Target, a DUF3726 domain-containing protein from Hyphomicrobiales: MIELSLNEVETLSAKAARGAGFSWGLAEDIGRAARRIAVEDDDWGVAMLSLAENAQSLDPPDPARAARWRKGEPDRPAERPLCPIRTAALLLDDPLPASALPLTIINVGLPMWLDAMLRRSAMRVARPVGSAAHADVVVEHRADIDQSATGRRGAIDERTLAALNSFAARTYVPESERSRVRGAGGGRVDDE

Starting minibinder: SRREHRKILRERSSSEEFRGLSIEQIEALIAFVEETGSPLTDALMAELEEALRAVEAEEAARR

Backbone model:
């Protein structure tokens, strides 16, 4: 096991998310969410690896589905698991009215990420999900903001770390002049 | 606005996608990224500066 600071957790996760194909803003959001997970969960690294590996197989919510949520109408799931990151981003950018909550969203992939992404918003996942690959989730109004978690540092095993570093390295490996920009401060950082 | 800049960064991934923006919009994003900072700032700045140069070159060529 290797121990990372929370800043290192955030940086590695943001770079890995970027390397997995998440947009710049989503990758930054993911880094912050991973930091929050690491405070309370020793398996944050496995969660981040699962997200990176599934980045392109999870579907974003389509506009019609999102419009139903805003109207307070029952969710209409698609056949494939919903992306927790892009769903969270949509809800953060365009929050549901109080009259639309609580809302059950069906078949959310990697649902712990939806909860982690919404942590600082007026919305929360009412039933936290563990490491489940997909679940139905209930989104509800956040009555109080609980900031108290002062968990451990981000312990990670060497194999998971190597896999995340492989994703992170993709951030700066384009074919042209961009490939000459050695990883975003990242490929080889050796601080003490 | 900060909300608008954050939304653009969530929607776009490459210099090609940023090239759909005006020069003014790309310059505003550069200023926003410099001001806020993040683990990805250096890489993101490189992409935004590449997009800016490409849009500037396209506008110069169309004259």
């Amino acid at each position: 096991m290797i121990e990372l600071s929370l800043n290192e957790v955030e940086t590695l996760s943001a770079k890995a998310a970027r390397g997995a194909g998440f947009s710049w803003g989503l990758a930054e959001d993911i880094g912050r969410a991973a930091r929050r997970i690491a405070v309370e969960d020793d398996d944050w690294g496995v969660a981040m690896l699962s997200l990176a590996e599934n980045a392109q197989s999870l579907d974003p919510p389509d506009p019609a589905r999102a419009a139903r949520w805003r109207k307070g109408e029952p969710d209409r799931p698609a056949e494939r698991p919903l992306c927790p990151i892009r769903t969270a981003a949509l809800l953060l950018d365009d929050p549901l009215p109080a009259s639309a909550l609580p809302l059950t969203i069906i078949n959310v992939g990697l649902p712990m990420w939806l909860d982690a992404m919404l942590r600082r918003s007026a919305m929360r996942v009412a039933r936290p999900v563990g490491s489940a690959a997909h679940a139905d989730v209930v989104v509800e109004h956040r009555a109080d903001i609980d900031q108290s978690a002062t968990g451990r540092r981000g312990a990670i095993d060497e194999r998971t770390l190597a896999a995340l570093n492989s994703f992170a390295a993709r951030t700066y490996v384009p074919e042209s002049e961009r490939s000459r920009v050695r990883g975003a401060g990242g490929g080889r950082v050796d601080d003490e | 606005s900060r909300r608008e800049h954050r939304k653009i960064l969530r929607e776009r991934s490459s210099s090609e996608e940023f090239r759909g923006l005006s020069i003014e919009q790309i310059e505003a994003l550069i200023a926003f990224v410099e001001e806020t900072g993040s683990p990805l700032t250096d890489a993101l700045m490189a992409e935004l500066e590449e997009a800016l140069r490409a849009v500037e070159a396209e506008e110069a060529a169309r004259r």

All structures and effects on binding here are computed, not measured, and reflect how a prediction model judged the interface.

## Mutant 1: R12P, S15A, D42E

In the starting binder, loop residue R12 grazed target S23 and W24, D42 grazed target Y172, and S15 had no lasting contact. The mutant heavily underperformed in silico, so the start remained the working design. The binder shifted, P12 brushed only target S23, and E42 lost contact. Proline may have restricted the loop's backbone.

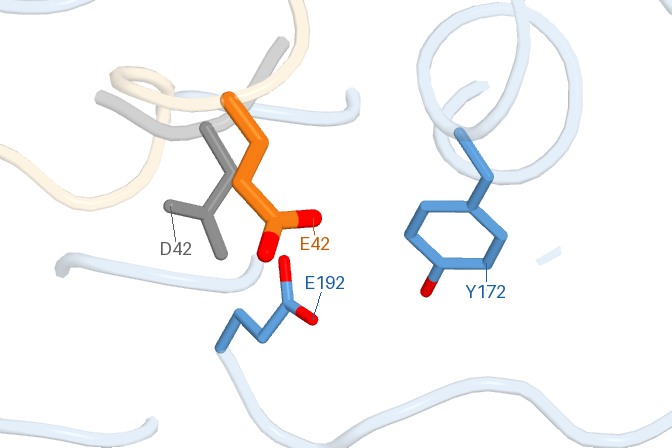
D42E near target Y172 and E192, with the old side chain gray, the new one orange and target residues blue. These views use one predicted model apiece and draw its polar contacts as dashes; the text goes by what most predictions agree on, which may be fewer bonds.

## Mutant 2: R12L, S13T, L40Y

Binder R12 lightly touched target S23 and W24, while S13 made backbone hydrogen bonds with target R18 and W24. Loop residue L40 nestled among target A14, K15, R18, W24, A27 and E28. These changes were expected to hurt badly and were dropped. No reliable placement emerged. Tyrosine may fit the leucine's site poorly, though it was not tested alone.

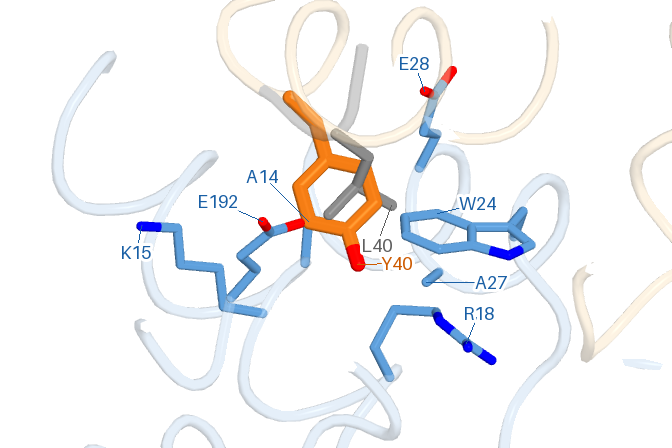
L40Y among target A14, K15, R18, W24, A27 and E28.

## Mutant 3: S15R, A43W, E47F

On binder helix 4, A43 lay against target W24 and Y172, and E47 against W24. S15 was off the interface. The mutant underperformed in silico and was set aside. W43 additionally reached target K15 and T171, and F47 stayed on W24, but binder L40 lost target R18. The larger rings may have gained contact at the expense of that leucine's fit.

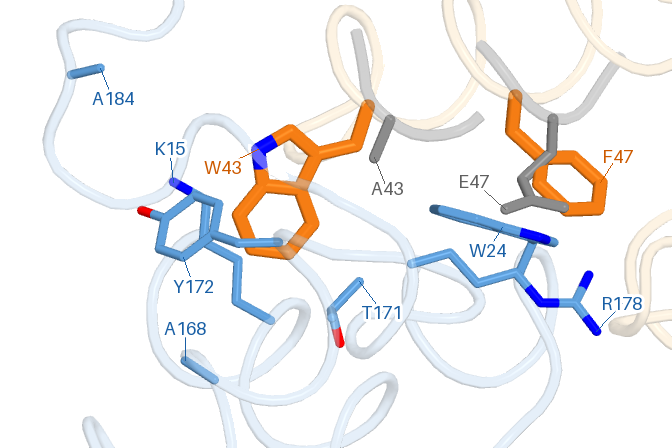
A43W and E47F with target K15, W24, T171 and Y172.

## Mutant 4: H5F, F32W, A43P

Of these binder residues, only A43 steadily touched the target, at W24 and Y172. H5 sat in helix 1 and F32 in helix 3. The combination was expected to help and became the working design.

The binder repositioned, with P43 against target W24 and T171. Binder L9 now also leaned on that tryptophan, and R12 formed a backbone-to-backbone hydrogen bond with it. Proline stacks well on aromatic rings and may steady the start of helix 4, but the other changes could have contributed through the fold.

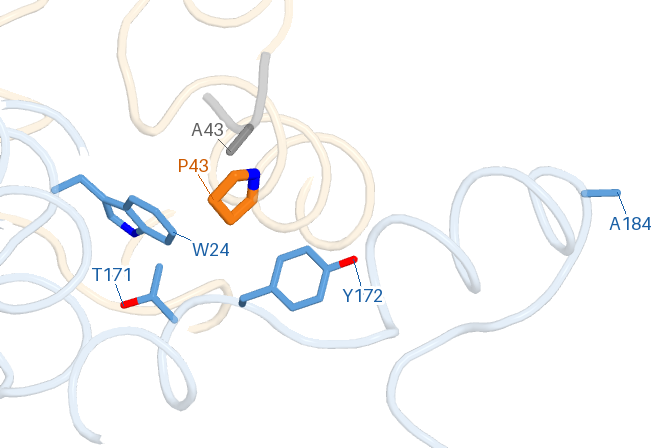
A43P beside target W24, T171 and Y172.

## Mutant 5: S13Y, F18I, P39L

Binder S13 had backbone hydrogen bonds with target R18 and W24, F18 rested on target W24, and P39 covered target T11 and A14. In silico, this mutant fell far short of the working design and was discarded. It could not be placed with confidence. Plausibly, reshaping both contact loops while removing an aromatic partner of the tryptophan disrupted the binding face.

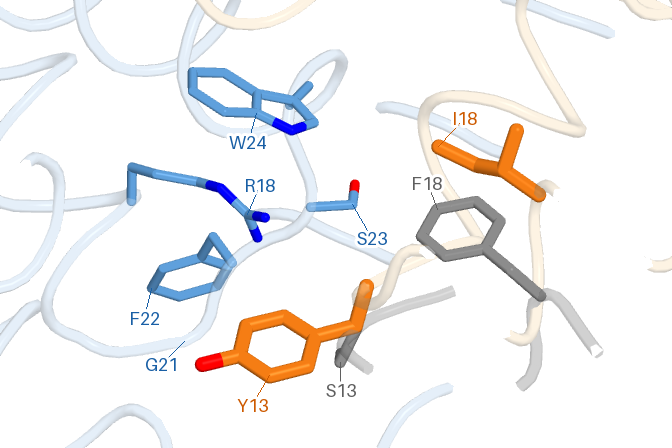
S13Y and F18I near target R18, S23 and W24.

## Mutant 6: R10H, L44F, R53Y

R10, in binder helix 1, formed salt bridges with target D29 and D93, lay over G25 and L26, and had a backbone hydrogen bond with S23. Binder L44 touched target W24, and R53 had no steady partner. The set was expected to hurt severely and was not kept.

H10 replaced the salt bridges with hydrogen bonds. F44 still met target W24, but the binder moved, losing mutant 4's new L9 and R12 contacts. Histidine, shorter and mostly neutral, probably suits the acidic patch less well.

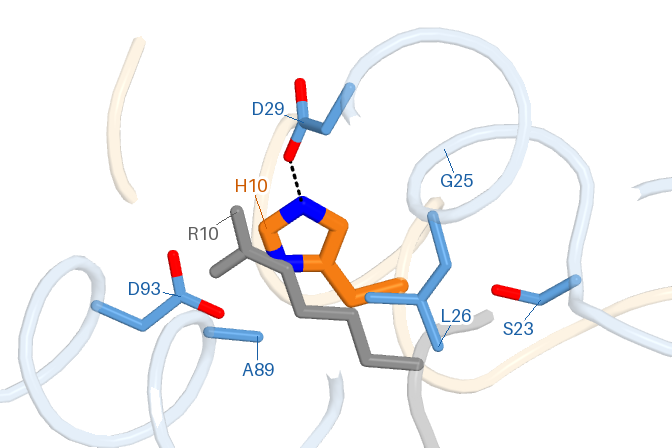
R10H with target S23, G25, L26, D29 and D93.

## Mutant 7: L9V, R12Y, R53V

Binder L9 leaned on target W24 and paired its backbone with those of W24 and G25. R12 also bonded to the backbone of target W24, while R53 was clear of the interface. This mutant underperformed in silico, leaving the working design in place. The backbone bonds survived, but V9 rested on target G25 instead of W24. Valine's shorter reach and weaker helix preference may have mattered.

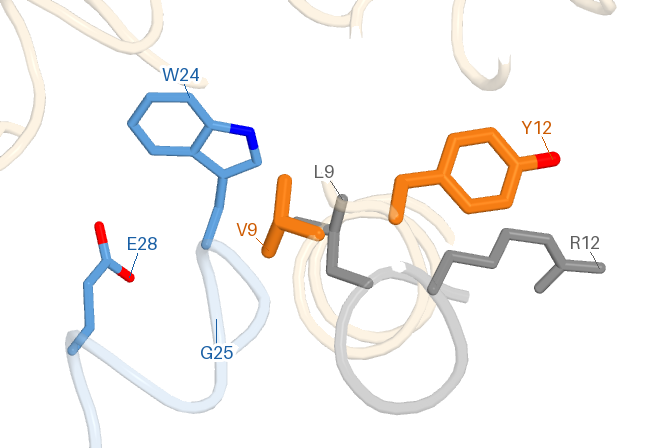
L9V and R12Y near target W24, G25 and E28.

## Mutant 8: R12H, A46E, E50A

Binder R12 held its backbone bond to target W24, and A46 and E50 in helix 4 made no stable contact. The changes were expected to hurt and were dropped. H12 kept the bond, although binder L9 slipped off the tryptophan. Any effect was probably indirect, since backbone pairing does not itself use the side chain.

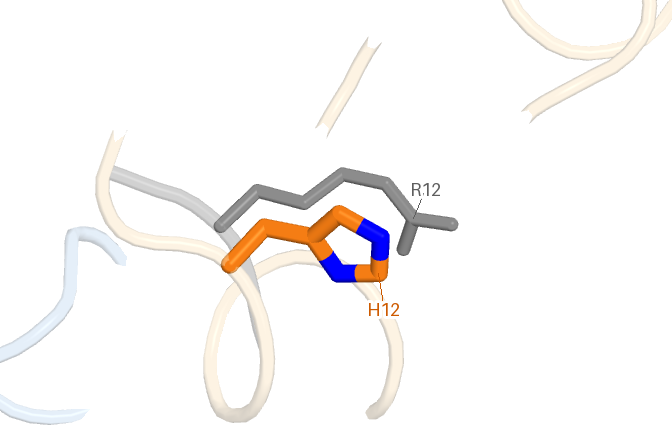
R12H, with no target residue close enough to draw.

## Mutant 9: L44V, E47K, R53L

Binder L44 and E47 flanked target W24, with E47 also near the like-charged target E175. R53 had no lasting contact. The mutant underperformed by a wide margin in silico and was rejected. V44 and K47 still touched the tryptophan, from a shifted position. Any relief of charge repulsion was apparently outweighed, perhaps by valine's poorer fit.

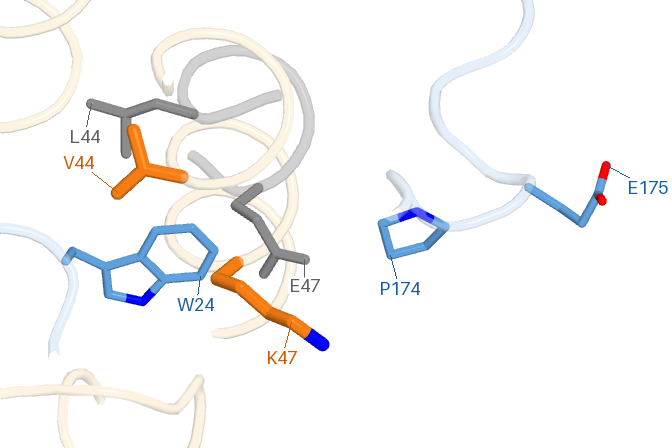
E47K and L44V with target W24, P174 and E175.

## Mutant 10: E11A, L40I, L44E

Binder E11 skimmed target S23, L40 filled its site between target A14 and E28, and L44 lay on target W24. Expected to hurt greatly, these changes were left behind. The model found no dependable binding arrangement. Putting a charge against the tryptophan and altering the branching at position 40 may both have spoiled hydrophobic packing.

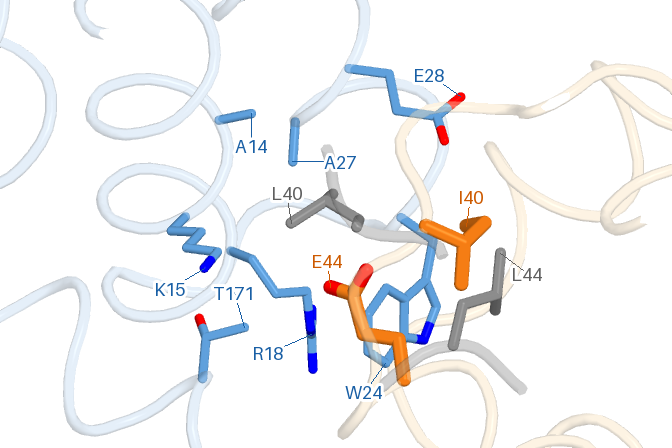
L40I and L44E laid onto the earlier design's pose, near target A14, R18, W24 and E28.

## Mutant 11: R2D, E11Q, E50I

Binder E11 made only glancing contact with target S23, and neither R2 nor E50 engaged the target steadily. This mutant outperformed the working design in silico and replaced it.

The changed positions gained no contacts. Elsewhere, binder K7 settled against target D93, and R10 came near the like-charged target R32. Aspartate near a helix's N-terminus can stabilize it, which may have helped here, but the contacts do not clearly explain the gain.

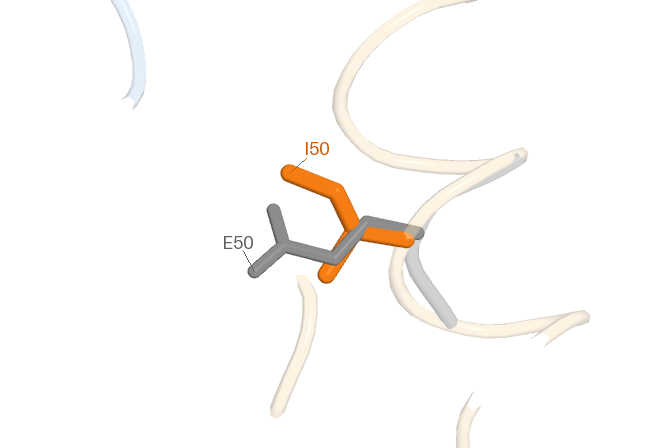
E50I, with the old binder laid onto the new pose and no target residue close enough to draw.

## Mutant 12: K7R, S15A, D42E

Binder K7 rested on target D93, while S15 and D42 lacked steady partners. The result was roughly a tie in silico, and the working design stood. Binder R7 and R3 both hydrogen-bonded to the backbone of target D93, without evident benefit. Because S15A and D42E were tolerated here, R12P looked the likelier cause of mutant 1's decline, although the backgrounds differed.

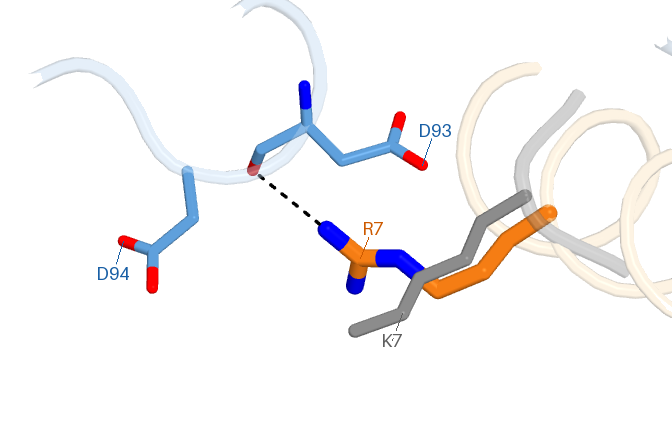
K7R beside target D93 and D94.

## Mutant 13: K7L, L40F, D42E

Binder K7 touched target D93, L40 sat among target A14, K15, W24, A27 and E28, and D42 was off the interface. The mutant was expected to hurt binding considerably and was dropped.

F40 occupied the same site and reached target R18, but the binder shifted: P39 left target T11, E47 left target W24, and L7 only grazed target D93. The ring may have pushed its neighbors out of place, consistent with a site that prefers leucine's shape.

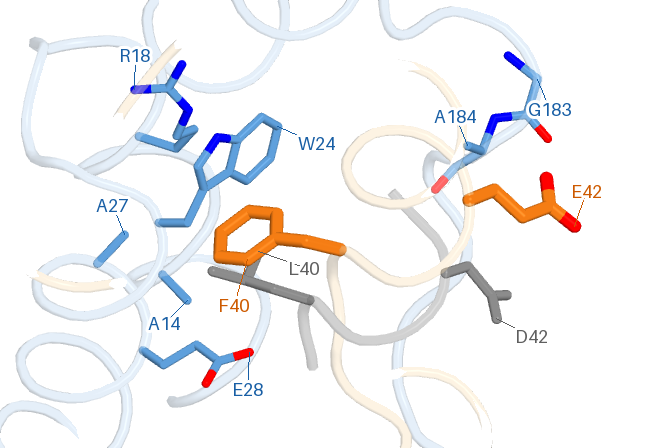
L40F and D42E with target A14, R18, W24, A27 and E28.

## Mutant 14: R3P, R19A, G20T

Binder R3 brushed target L92 and D93, whereas R19 and G20 in helix 2 had no persistent contact. Together the changes were expected to help, and they were carried into the working design. None of the new residues steadily touched the target, so contacts offer no explanation. Proline at the start of helix 1 and the loss of a flexible glycine may have firmed up the fold.

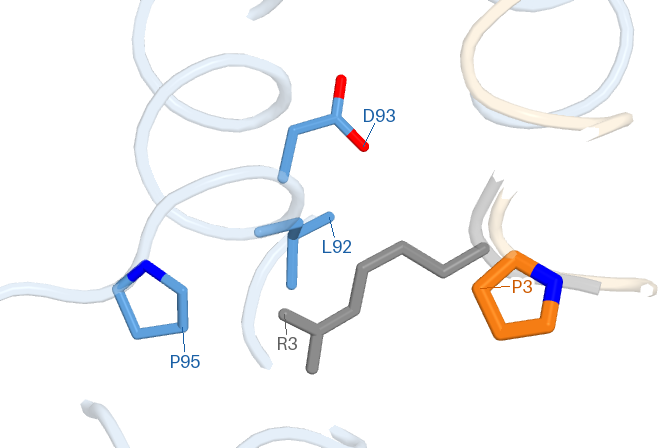
R3P near target L92, D93 and P95.

## Mutant 15: R6M, S38W, L44Q

Binder R6 sat near the like-charged target R32, loop residue S38 hydrogen-bonded to target E28, and L44 met target W24. The mutant underperformed sharply in silico and was not retained. Its position on the target was uncertain. Losing the small hydroxyl partner of the glutamate, or making position 44 polar, could have outweighed any reduced repulsion.

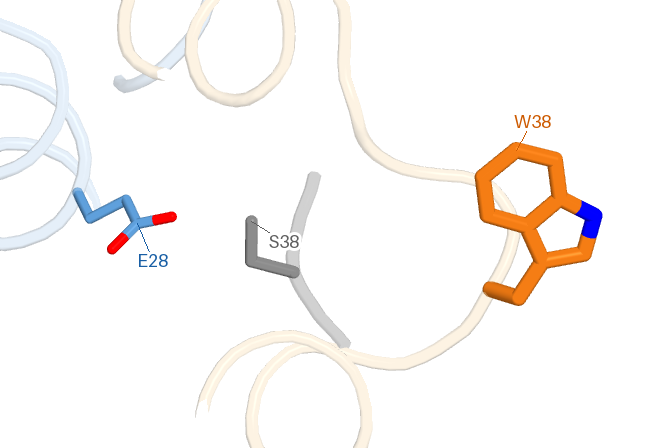
S38W laid onto the earlier design's pose, beside target E28.

## Mutant 16: L9G, L44I, E47L

Binder L9 paired its backbone with target G25, and L44 and E47 bordered target W24. These changes were expected to do substantial harm, so the working design stayed. No convincing complex was predicted. Glycine may have loosened helix 1, and isoleucine may not reproduce leucine's fit against the tryptophan.

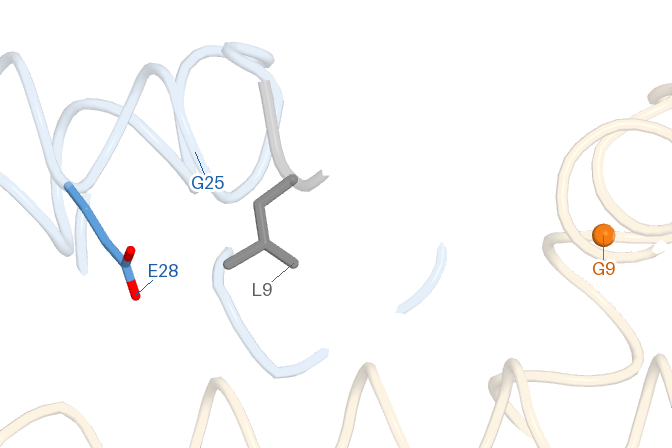
L9G laid onto the earlier design's pose, near target G25 and E28.

## Mutant 17: L9M, R12Q, L44G

Binder L9 and R12 bonded to the backbones of target G25 and W24, respectively, and L44 lay against W24. In silico the mutant underperformed severely, and it was discarded.

The binder rearranged around target W24. M9, W32, S38 and L40 made new contacts with it, Q12 and G44 only skimmed it, and S13 and F18 lost their hold on it. Removing the side chain at 44 probably opened a gap that the new contacts could not make up for.

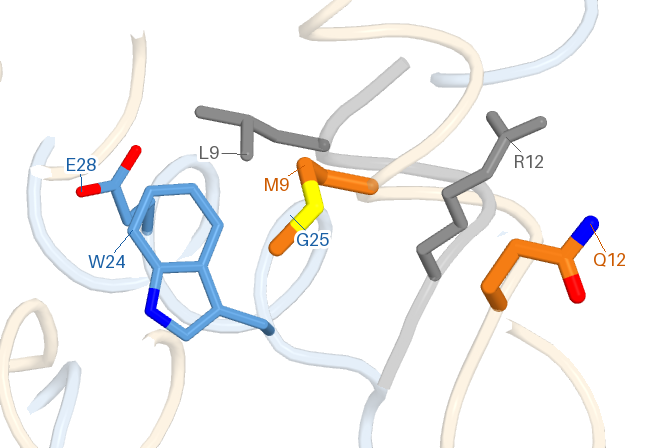
L9M and R12Q with target W24, G25 and E28.

## Mutant 18: P39F, L40Y, L44I

Binder P39 covered target T11 and A14, L40 occupied its usual site, and L44 touched target W24. The combination was expected to hurt markedly and was not adopted.

In a shifted complex, F39 met target A14 and E28, and I44 stayed on target W24. Y40 hydrogen-bonded to the backbones of target A14 and K15 but lost A27 and E28, and binder R12 lost its backbone bond. The enlarged loop probably could not seat as before.

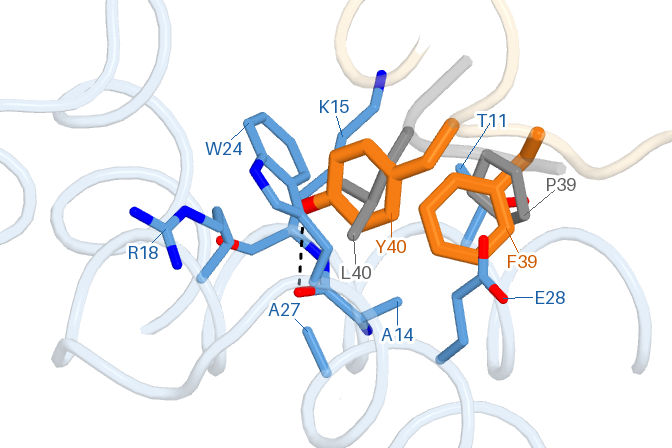
L40Y and P39F among target T11, A14, K15, W24 and E28.

## Final design

Mutant 14 was the best overall and far outperformed the start in silico, with a confidently predicted interface. It carried R2D, R3P, H5F, E11Q, R19A, G20T, F32W, A43P and E50I.

Final sequence: SDPEFRKILRQRSSSEEFATLSIEQIEALIAWVEETGSPLTDPLMAELEIALRAVEAEEAARR

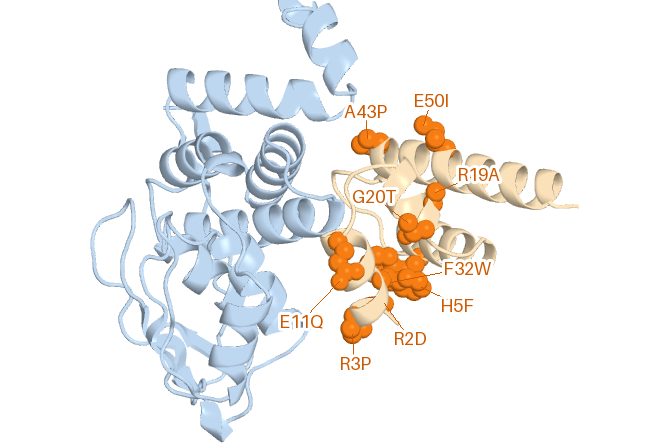
The whole final complex, with the target pale blue, the binder pale orange and side chains that differ from the start as orange spheres.

## What the target wants

The predictions favor a binder that surrounds target W24 with F18, L40, P43, L44 and E47. Leucine appears preferred at 40 and 44: every mutant replacing either fared far worse, though always alongside other changes. The models also favor backbone hydrogen bonds from binder positions 9, 12 and 13 to target W24 and G25, arginine at 10 for target D29 and D93, a small hydroxyl at 38 for target E28, and compact proline at 39 against target T11 and A14.

They disfavor bulky residues at binder positions 38 to 40, and extra contacts gained by displacing existing ones. The predicted gains came from grouped changes that, apart from A43P, lay at the edge of the interface or outside it and left its central side chains intact.